# Shaping a helical minibinder against an LprI-like domain

A tryptophan sits on a helix of the target, offering a broad aromatic ring among both charged and greasy neighbours. The target is the lysozyme inhibitor LprI-like N-terminal domain-containing protein of Ralstonia solanacearum, and the binder is an 83-residue minibinder. Every structure and outcome here is computed, and none has been tested by experiment.

Target sequence: MKICASYHWEKEDIRLNRLYARSMEKAKEMGFETLLVQAQRAWLTYRDAVCLYEGQIGTGGGAYEGLYMLSCMETLTKERADHLAADLRE

Starting binder: NSDEEDSEEEIMEAFIKAYAAMSNMIIKRLKEGGFDEKDLEKDVDDVLKEIFKDLSKETQEMLLRLFKKMFEVLLSVYKALSQ

The predicted pose of the binder on its target:
Amino acid sequence: MKICASYHWEKEDIRLNRLYARSMEKAKEMGFETLLVQAQRAWLTYRDAVCLYEGQIGTGGGAYEGLYMLSCMETLTKERADHLAADLRE
Amino acid sequence: NSDEEDSEEEIMEAFIKAYAAMSNMIIKRLKEGGFDEKDLEKDVDDVLKEIFKDLSKETQEMLLRLFKKMFEVLLSVYKALSQ
């Protein structure tokens, strides 16, 4: 597992924020922005909790806990971005 | 010549040390209670800067940016786990 994962999470986070902003514009036009806000808050809570959990279970609480957490953060952030992109038909 | 590039091993060692220090500081302050989150954030930032001091400027900036995000995640999750 490489430290470059920190860079990849940041790239996916930037991409997610762009897609979320576009998704929010669409949701506001349709009158459903509150549903999107609630979905995103729930997803953030899930991502953060599960990725800390996977860091611990993947290492037994060992020295590489943070690296496993980062790998999870990248994976889940990419998946959420892909989901929003699909909703926008991208 | 100018050898400012860090090896992957040096970055890995610094990351592991920094994560452990930050995690332990958060857990300790939550157990003790009665702390200002901004004071904790600054104290963590100061420790991380010391751990990263011998790395290139570019690597320090990248790691500090990353760890500010990780601090928010860990603090949020551990707060939810504590009463």

The binder's helix 1 lies against the target's Ile3 and its stretch from Ala63 to Leu70. Helix 3 runs past the tryptophan, Trp9, toward the target's Asp48 and Leu52. Each step edits the parent, the best binder so far, and is judged against it.

## Helix 1 and the approach to the tryptophan

Step 1 changes methionine 12 to glutamate and leucine 30 to valine, and the modelled interaction gets stronger. Both sit in helix 1. Glu12 rests on the target's Leu67 as methionine did, presumably through its carbon stem, while position 30 has no stable contact before or after. The contacts do not explain the gain, and the pair goes into the parent together.

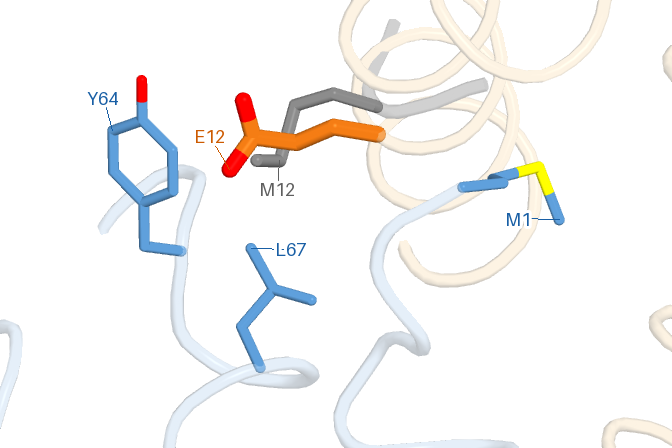
Methionine 12 to glutamate beside the target's Met1, Tyr64 and Leu67, with the old side chain gray, the new one orange and target residues blue. Throughout, dashed lines are the polar contacts of just the one model drawn; only those that persist from model to model count as bonds in the text.

Step 2 combines glutamate 8 to proline, alanine 21 to threonine, serine 56 to aspartate and leucine 66 to isoleucine. The result is predicted to bind worse and is dropped. Position 8 shifts from the target's Lys2 to Met1. In helix 3, Ile66 keeps the target's Trp9 but trades Leu70 for Ser6, and the binder's Met70 also leaves that leucine. Positions 21 and 56 stay off the interface. Proline can disrupt a helix, making it a suspect, though no edit is isolated.

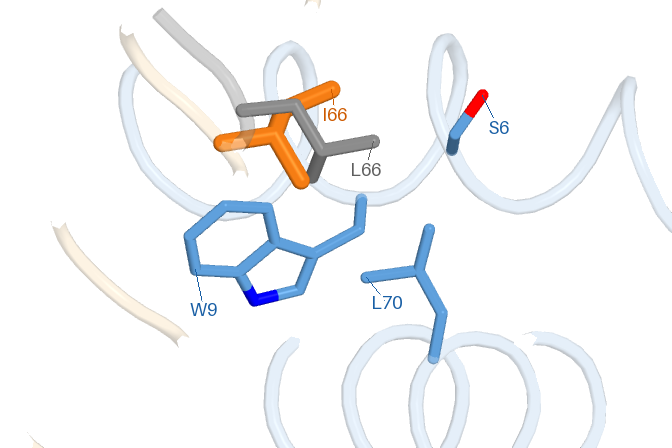
Leucine 66 to isoleucine, with the target's Ser6, Trp9 and Leu70.

## Helix 3 along the target's Asp48 and Met69

With glutamate 4 to glutamine, valine 73 to alanine and leucine 74 to phenylalanine, step 3 is inferior by the score. Position 4, in a loop, makes no lasting contact. Ala73 keeps the target's Asp48 but loses Met69, and Phe74 moves from Met69 to Leu52. The binder's Met70 again leaves the target's Leu70. Thinner packing around the target's methionine may be the cost, and the parent stands.

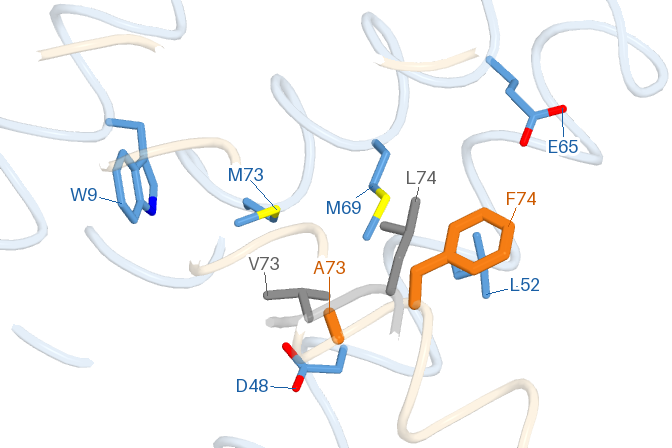
Valine 73 to alanine and leucine 74 to phenylalanine, near the target's Asp48, Leu52 and Met69.

Step 4, methionine 70 to leucine, leaves predicted binding about the same and is not kept. The branched side chain meets the target's Trp9 and Met69 in place of Leu70, exchanging one hydrophobic surface for another. Elsewhere, the binder's Tyr19 loses its hydrogen bond to the target's Glu65.

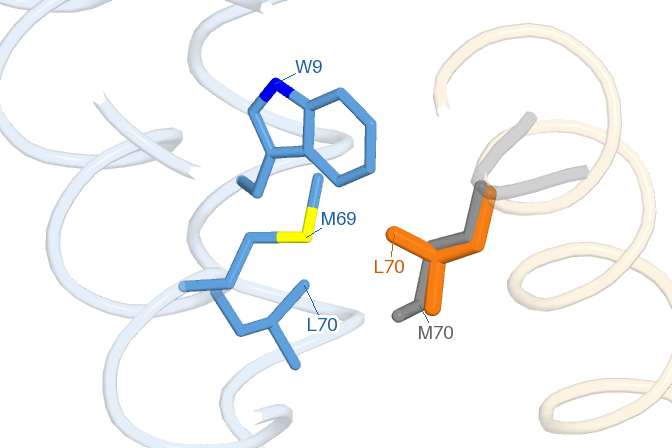
Methionine 70 to leucine, among the target's Trp9, Met69 and Leu70.

Step 5 takes valine 73 to alanine alone, and this design is more likely to bind, by the model. Alanine touches only the target's Asp48. The binder's Met70 moves from the target's Leu70 to the vacated Met69, Val77 reaches the target's Ala49, and Glu8 reaches its Ile3, although the binder's Lys69 loses a salt bridge to Asp13. A small, helix-favoring residue probably lets helix 3 settle more comfortably. Ala73 joins the parent, and the loss in step 3 now points toward the accompanying edits, most plausibly Phe74.

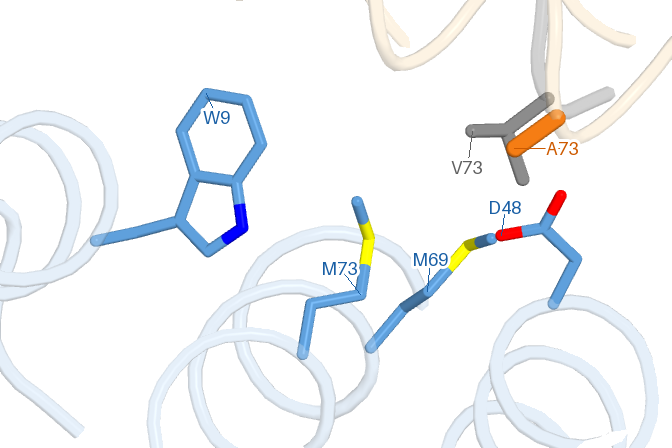
Valine 73 to alanine, with the target's Trp9, Asp48, Met69 and Met73.

Glutamate 8 to leucine and methionine 70 to leucine make up step 6, which is level by the score. Leu8 lies on the target's Met1 instead of Ile3. The binder's Leu70 adds the target's Trp9 to its Met69 contact, and the salt bridge to Asp13 returns. These plausible pairings bring no net advantage, so neither edit is retained.

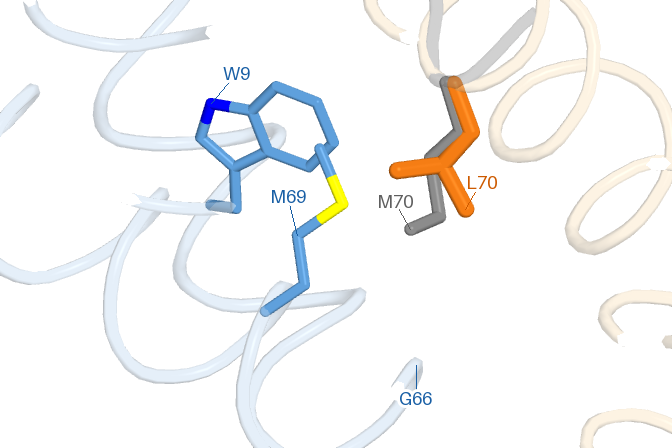
Methionine 70 to leucine, beside the target's Trp9, Gly66 and Met69.

## The flanks of helix 3

In step 7, methionine 62 to phenylalanine leaves the modelled interaction essentially unchanged. The ring covers the target's Ser6 and Tyr7, as methionine did, and extends to Glu10, while the binder's Met70 switches from the target's Met69 to Trp9. There appears to be room for an aromatic group, but the parent keeps methionine.

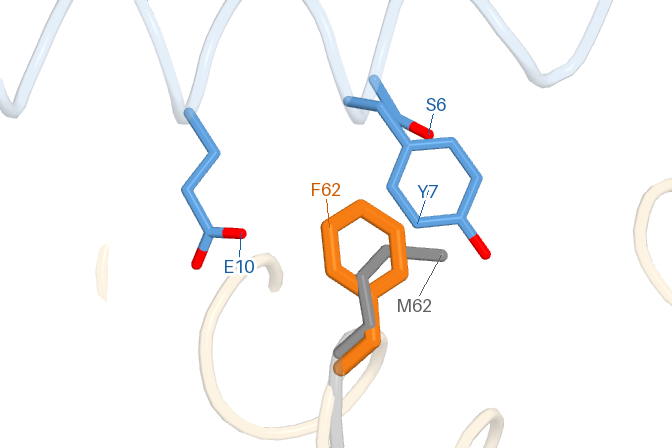
Methionine 62 to phenylalanine, over the target's Ser6, Tyr7 and Glu10.

Step 8 changes valine 77 to lysine, and the modelled interaction weakens. Valine fits against the target's Asp48, Ala49 and Leu52. Lysine keeps only Leu52 and forms no salt bridge with the aspartate. The binder's Leu74 and Tyr78 also lose their holds on the target's Met69 and Leu52. New contacts further back, including a hydrogen bond from the binder's Thr59 to the target's Tyr7, do not compensate. This end seems to suit a compact nonpolar side chain, and valine stays.

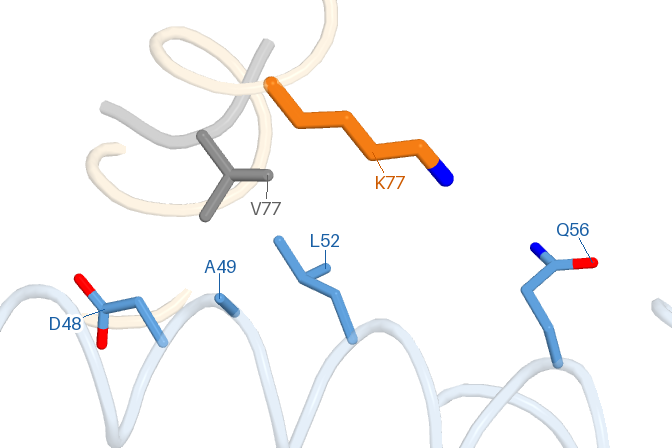
Valine 77 to lysine, near the target's Asp48, Ala49, Leu52 and Gln56.

## The middle of the interface

Step 9 brings glutamate 8 to arginine, tyrosine 19 to glutamine and leucine 74 to tyrosine. It is far inferior by the score and is discarded. The model cannot place this binder reliably, so no new contacts can be read. In the parent, Glu8 touches the target's Ile3, Tyr19 covers its Glu65, Gly66 and Met69, and Leu74 lies on its Leu52 and Met69. Disturbing both residues that flank the methionine could be responsible, but blame cannot be assigned.

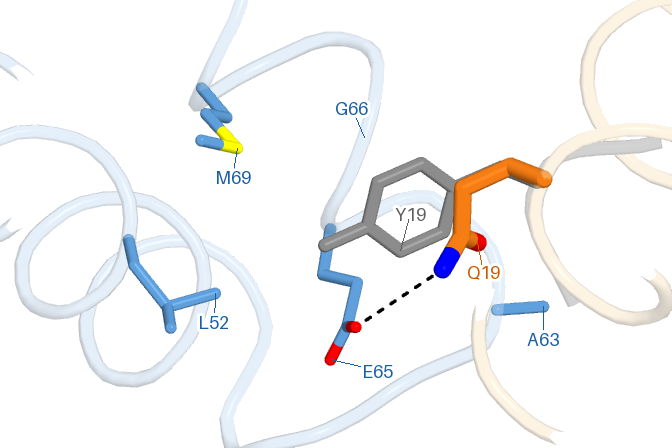
Tyrosine 19 to glutamine, with the target's Glu65, Gly66 and Met69.

Step 10 tries methionine 70 to leucine alone on the Ala73 parent, and predicted binding holds steady. The side chain leaves the target's Met69 for Trp9, and the salt bridge to Asp13 reappears. Either hydrophobic residue seems to serve, and the parent is unchanged.

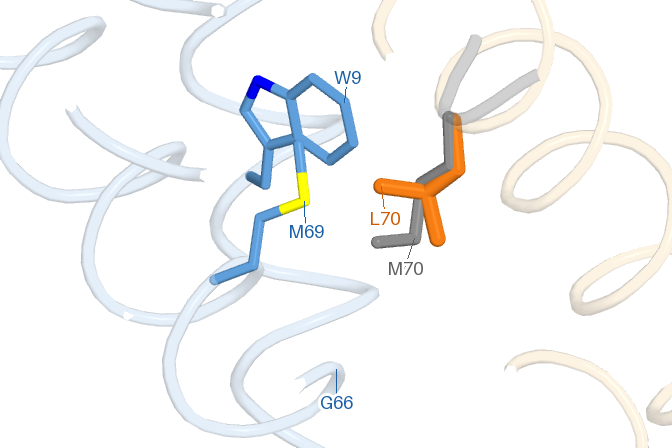
Methionine 70 to leucine, shown with the target's Trp9, Gly66 and Met69.

Alanine 73 to isoleucine, in step 11, makes the design less likely to bind, by the model. Isoleucine adds the target's Trp9 and Met69 to Asp48, and the Asp13 salt bridge forms. However, the binder's Met70 loses the target's Met69, and Val77 loses Ala49, undoing contacts that came with alanine. As with valine, branched bulk seems to prop the helix away from the target. A residue can touch more while its neighbours fit less well, and alanine remains.

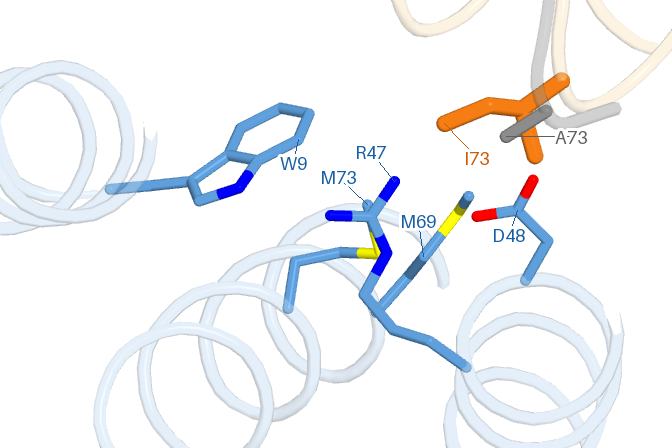
Alanine 73 to isoleucine, among the target's Trp9, Asp48 and Met69.

## The aromatic residues of helix 1

Step 12 pairs phenylalanine 15 to leucine with methionine 62 to phenylalanine, for no appreciable change in the score. The smaller Leu15 keeps the target's Leu67 and Leu70 but gives up Ile3 and Gly66. Phe62 again reaches the target's Glu10. The binder's Met70 gains the target's Trp9 and Leu70 and the Asp13 bridge forms, while Val77 slips off Ala49. Gains and losses may cancel, and neither edit is adopted.

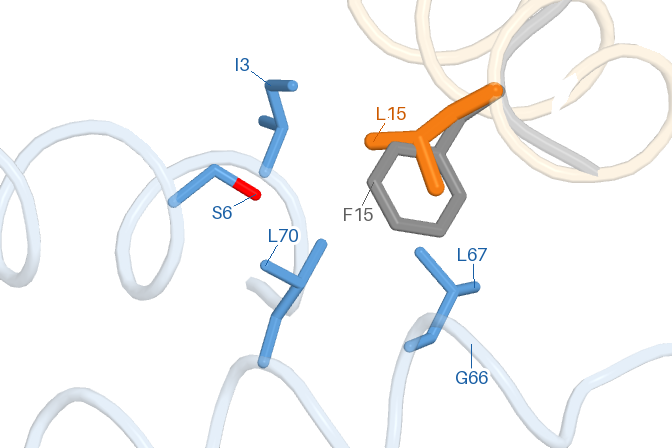
Phenylalanine 15 to leucine, with the target's Ile3, Gly66, Leu67 and Leu70.

Step 13 turns tyrosine 19 to phenylalanine and is predicted to bind worse. The ring still lies on the target's Glu65, Gly66 and Met69, but without a hydroxyl it cannot hydrogen-bond to the glutamate. Regaining the Asp13 bridge does not offset this. The hydroxyl appears useful beside the carboxylate, although step 4 lost the same bond without a net penalty. Tyrosine is kept.

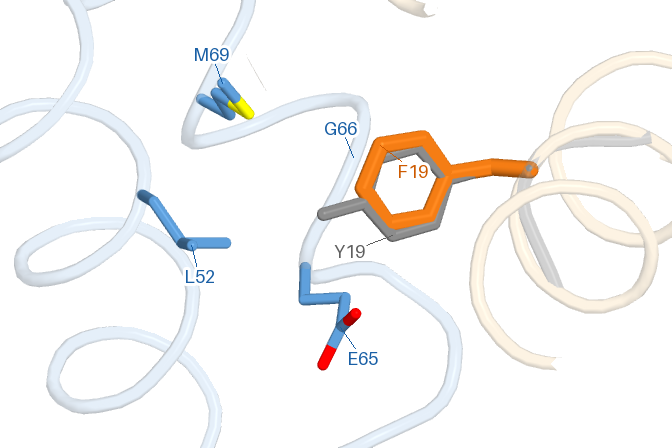
Tyrosine 19 to phenylalanine, against the target's Glu65, Gly66 and Met69.

## The target's N-terminal helix and the Ala63 loop

Step 14 makes the edits glutamate 8 to leucine, alanine 20 to asparagine, leucine 66 to isoleucine and lysine 79 to leucine. The design is superior by the score and becomes the parent. Leu8 adds the target's Cys4 to Ile3, a nonpolar patch that should suit it. Where alanine had no regular partner, Asn20 hydrogen-bonds to the backbone of the target's Ala63. Ile66 keeps the target's Ser6 and Trp9 and swaps Leu70 for Glu10, while position 79 stays clear. The binder's Glu12 gains the target's Met1 and Ile3, and the Asp13 bridge returns. The backbone bond is an appealing explanation, but the credit belongs to the set.

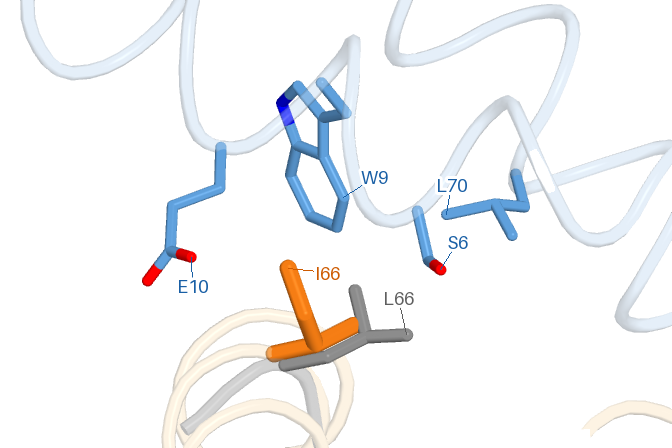
Leucine 66 to isoleucine, near the target's Ser6, Trp9, Glu10 and Leu70.

With isoleucine 11 to leucine, step 15 is about as likely to bind as its parent, by the model. Leu11 keeps the target's Ile3 and reaches Tyr7, and the binder's Met70 picks up the target's Leu70. Both isomers apparently fit this part of helix 1, and isoleucine stays.

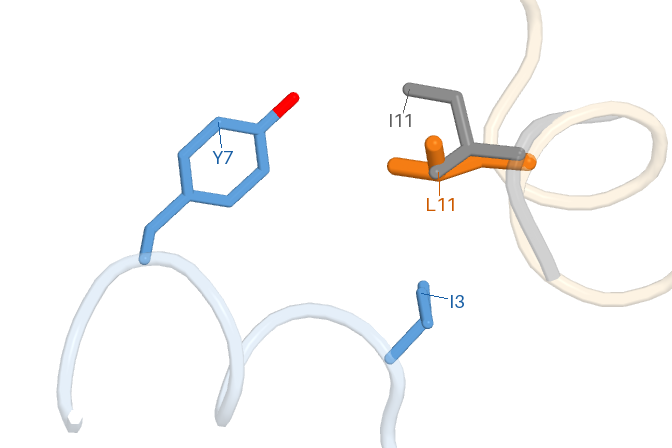
Isoleucine 11 to leucine, beside the target's Ile3 and Tyr7.

Step 16, serine 2 to asparagine, ties with the parent by the score and is left behind. Neither polar residue engages the target from this loop, so little effect is expected. The binder's Glu12 loses the target's Met1 at no evident cost.

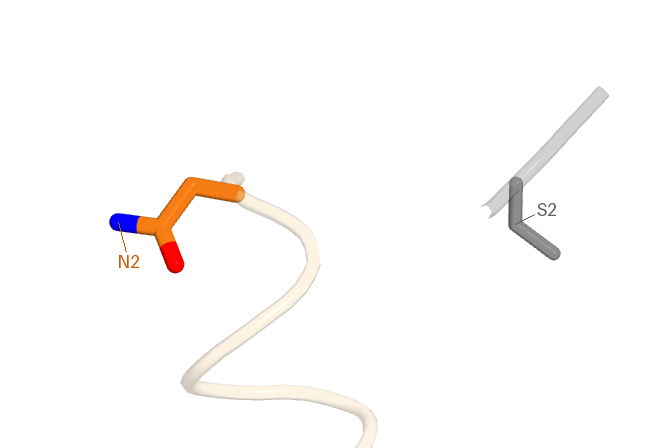
Serine 2 to asparagine, with the old binder laid onto the new pose and no target residue near enough to draw.

Step 17 joins glutamate 32 to lysine, methionine 62 to phenylalanine and methionine 70 to leucine, and the modelled interaction strengthens. Position 32, in helix 1, remains off the interface. Phe62 spreads from the target's Tyr7 onto Ser6 and Glu10, which the binder's Ile66 relinquishes. The binder's Leu70 keeps methionine's partners, the target's Trp9 and Met69, and Glu12 gains a hydrogen bond to the backbone of the target's Ile3. Phe62 and Leu70 were each neutral on earlier parents, so the gain may reflect their combination, the new background or the charge reversal. All three edits are carried forward.

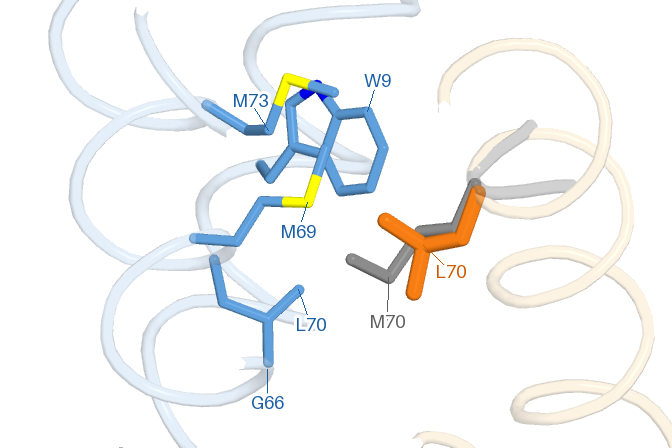
Methionine 70 to leucine, with the target's Trp9, Met69, Leu70 and Met73.

## The assembled interface

Step 17 gives the best design overall. It is predicted to bind far better than the starting binder, and its interface is modelled with confidence.

Final binder: NSDEEDSLEEIEEAFIKAYNAMSNMIIKRVKKGGFDEKDLEKDVDDVLKEIFKDLSKETQEFLLRIFKKLFEALLSVYLALSQ

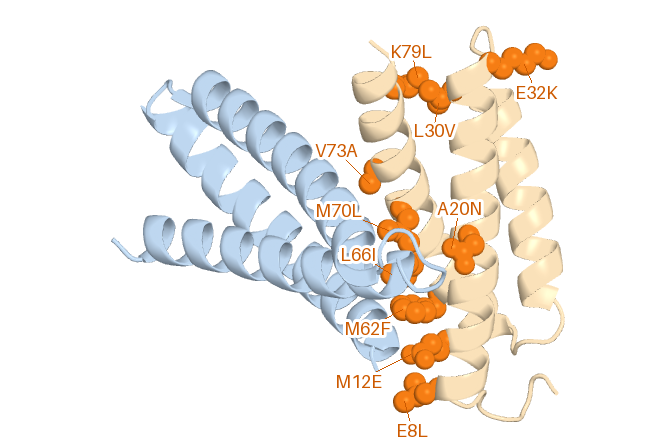
The final complex, with the target pale blue, the binder pale orange and side chains that differ from the start as orange spheres.

On helix 3, the predictions favor a small residue at 73, where alanine is superior to both valine and isoleucine. Around it belong hydrophobic side chains: positions 66 and 70 on the target's Trp9, Leu74 on its Met69, and a compact Val77 against its Asp48, Ala49 and Leu52. Position 62 accepts methionine or phenylalanine. The binder's Arg65 and Lys69 complement the target's Glu10 and Asp13, although the latter bridge comes and goes without tracking the outcome.

On helix 1, the predictions favor tyrosine at 19, with its ring over the target's Gly66 and Met69 and its hydroxyl toward Glu65. Nonpolar residues at 8, 11, 15 and 16 cover the target's Ile3, Cys4, Tyr64, Leu67 and Leu70. Glu12 and Asn20 supply hydrogen bonds to the target's backbone, though each is supported only as part of a group of edits.

The clearest things to avoid, by the model, are branched bulk at 73, lysine at 77 and loss of the hydroxyl at 19. Proline at 8 and aromatic rings at 74 also deserve caution, but appear only in combination with other edits.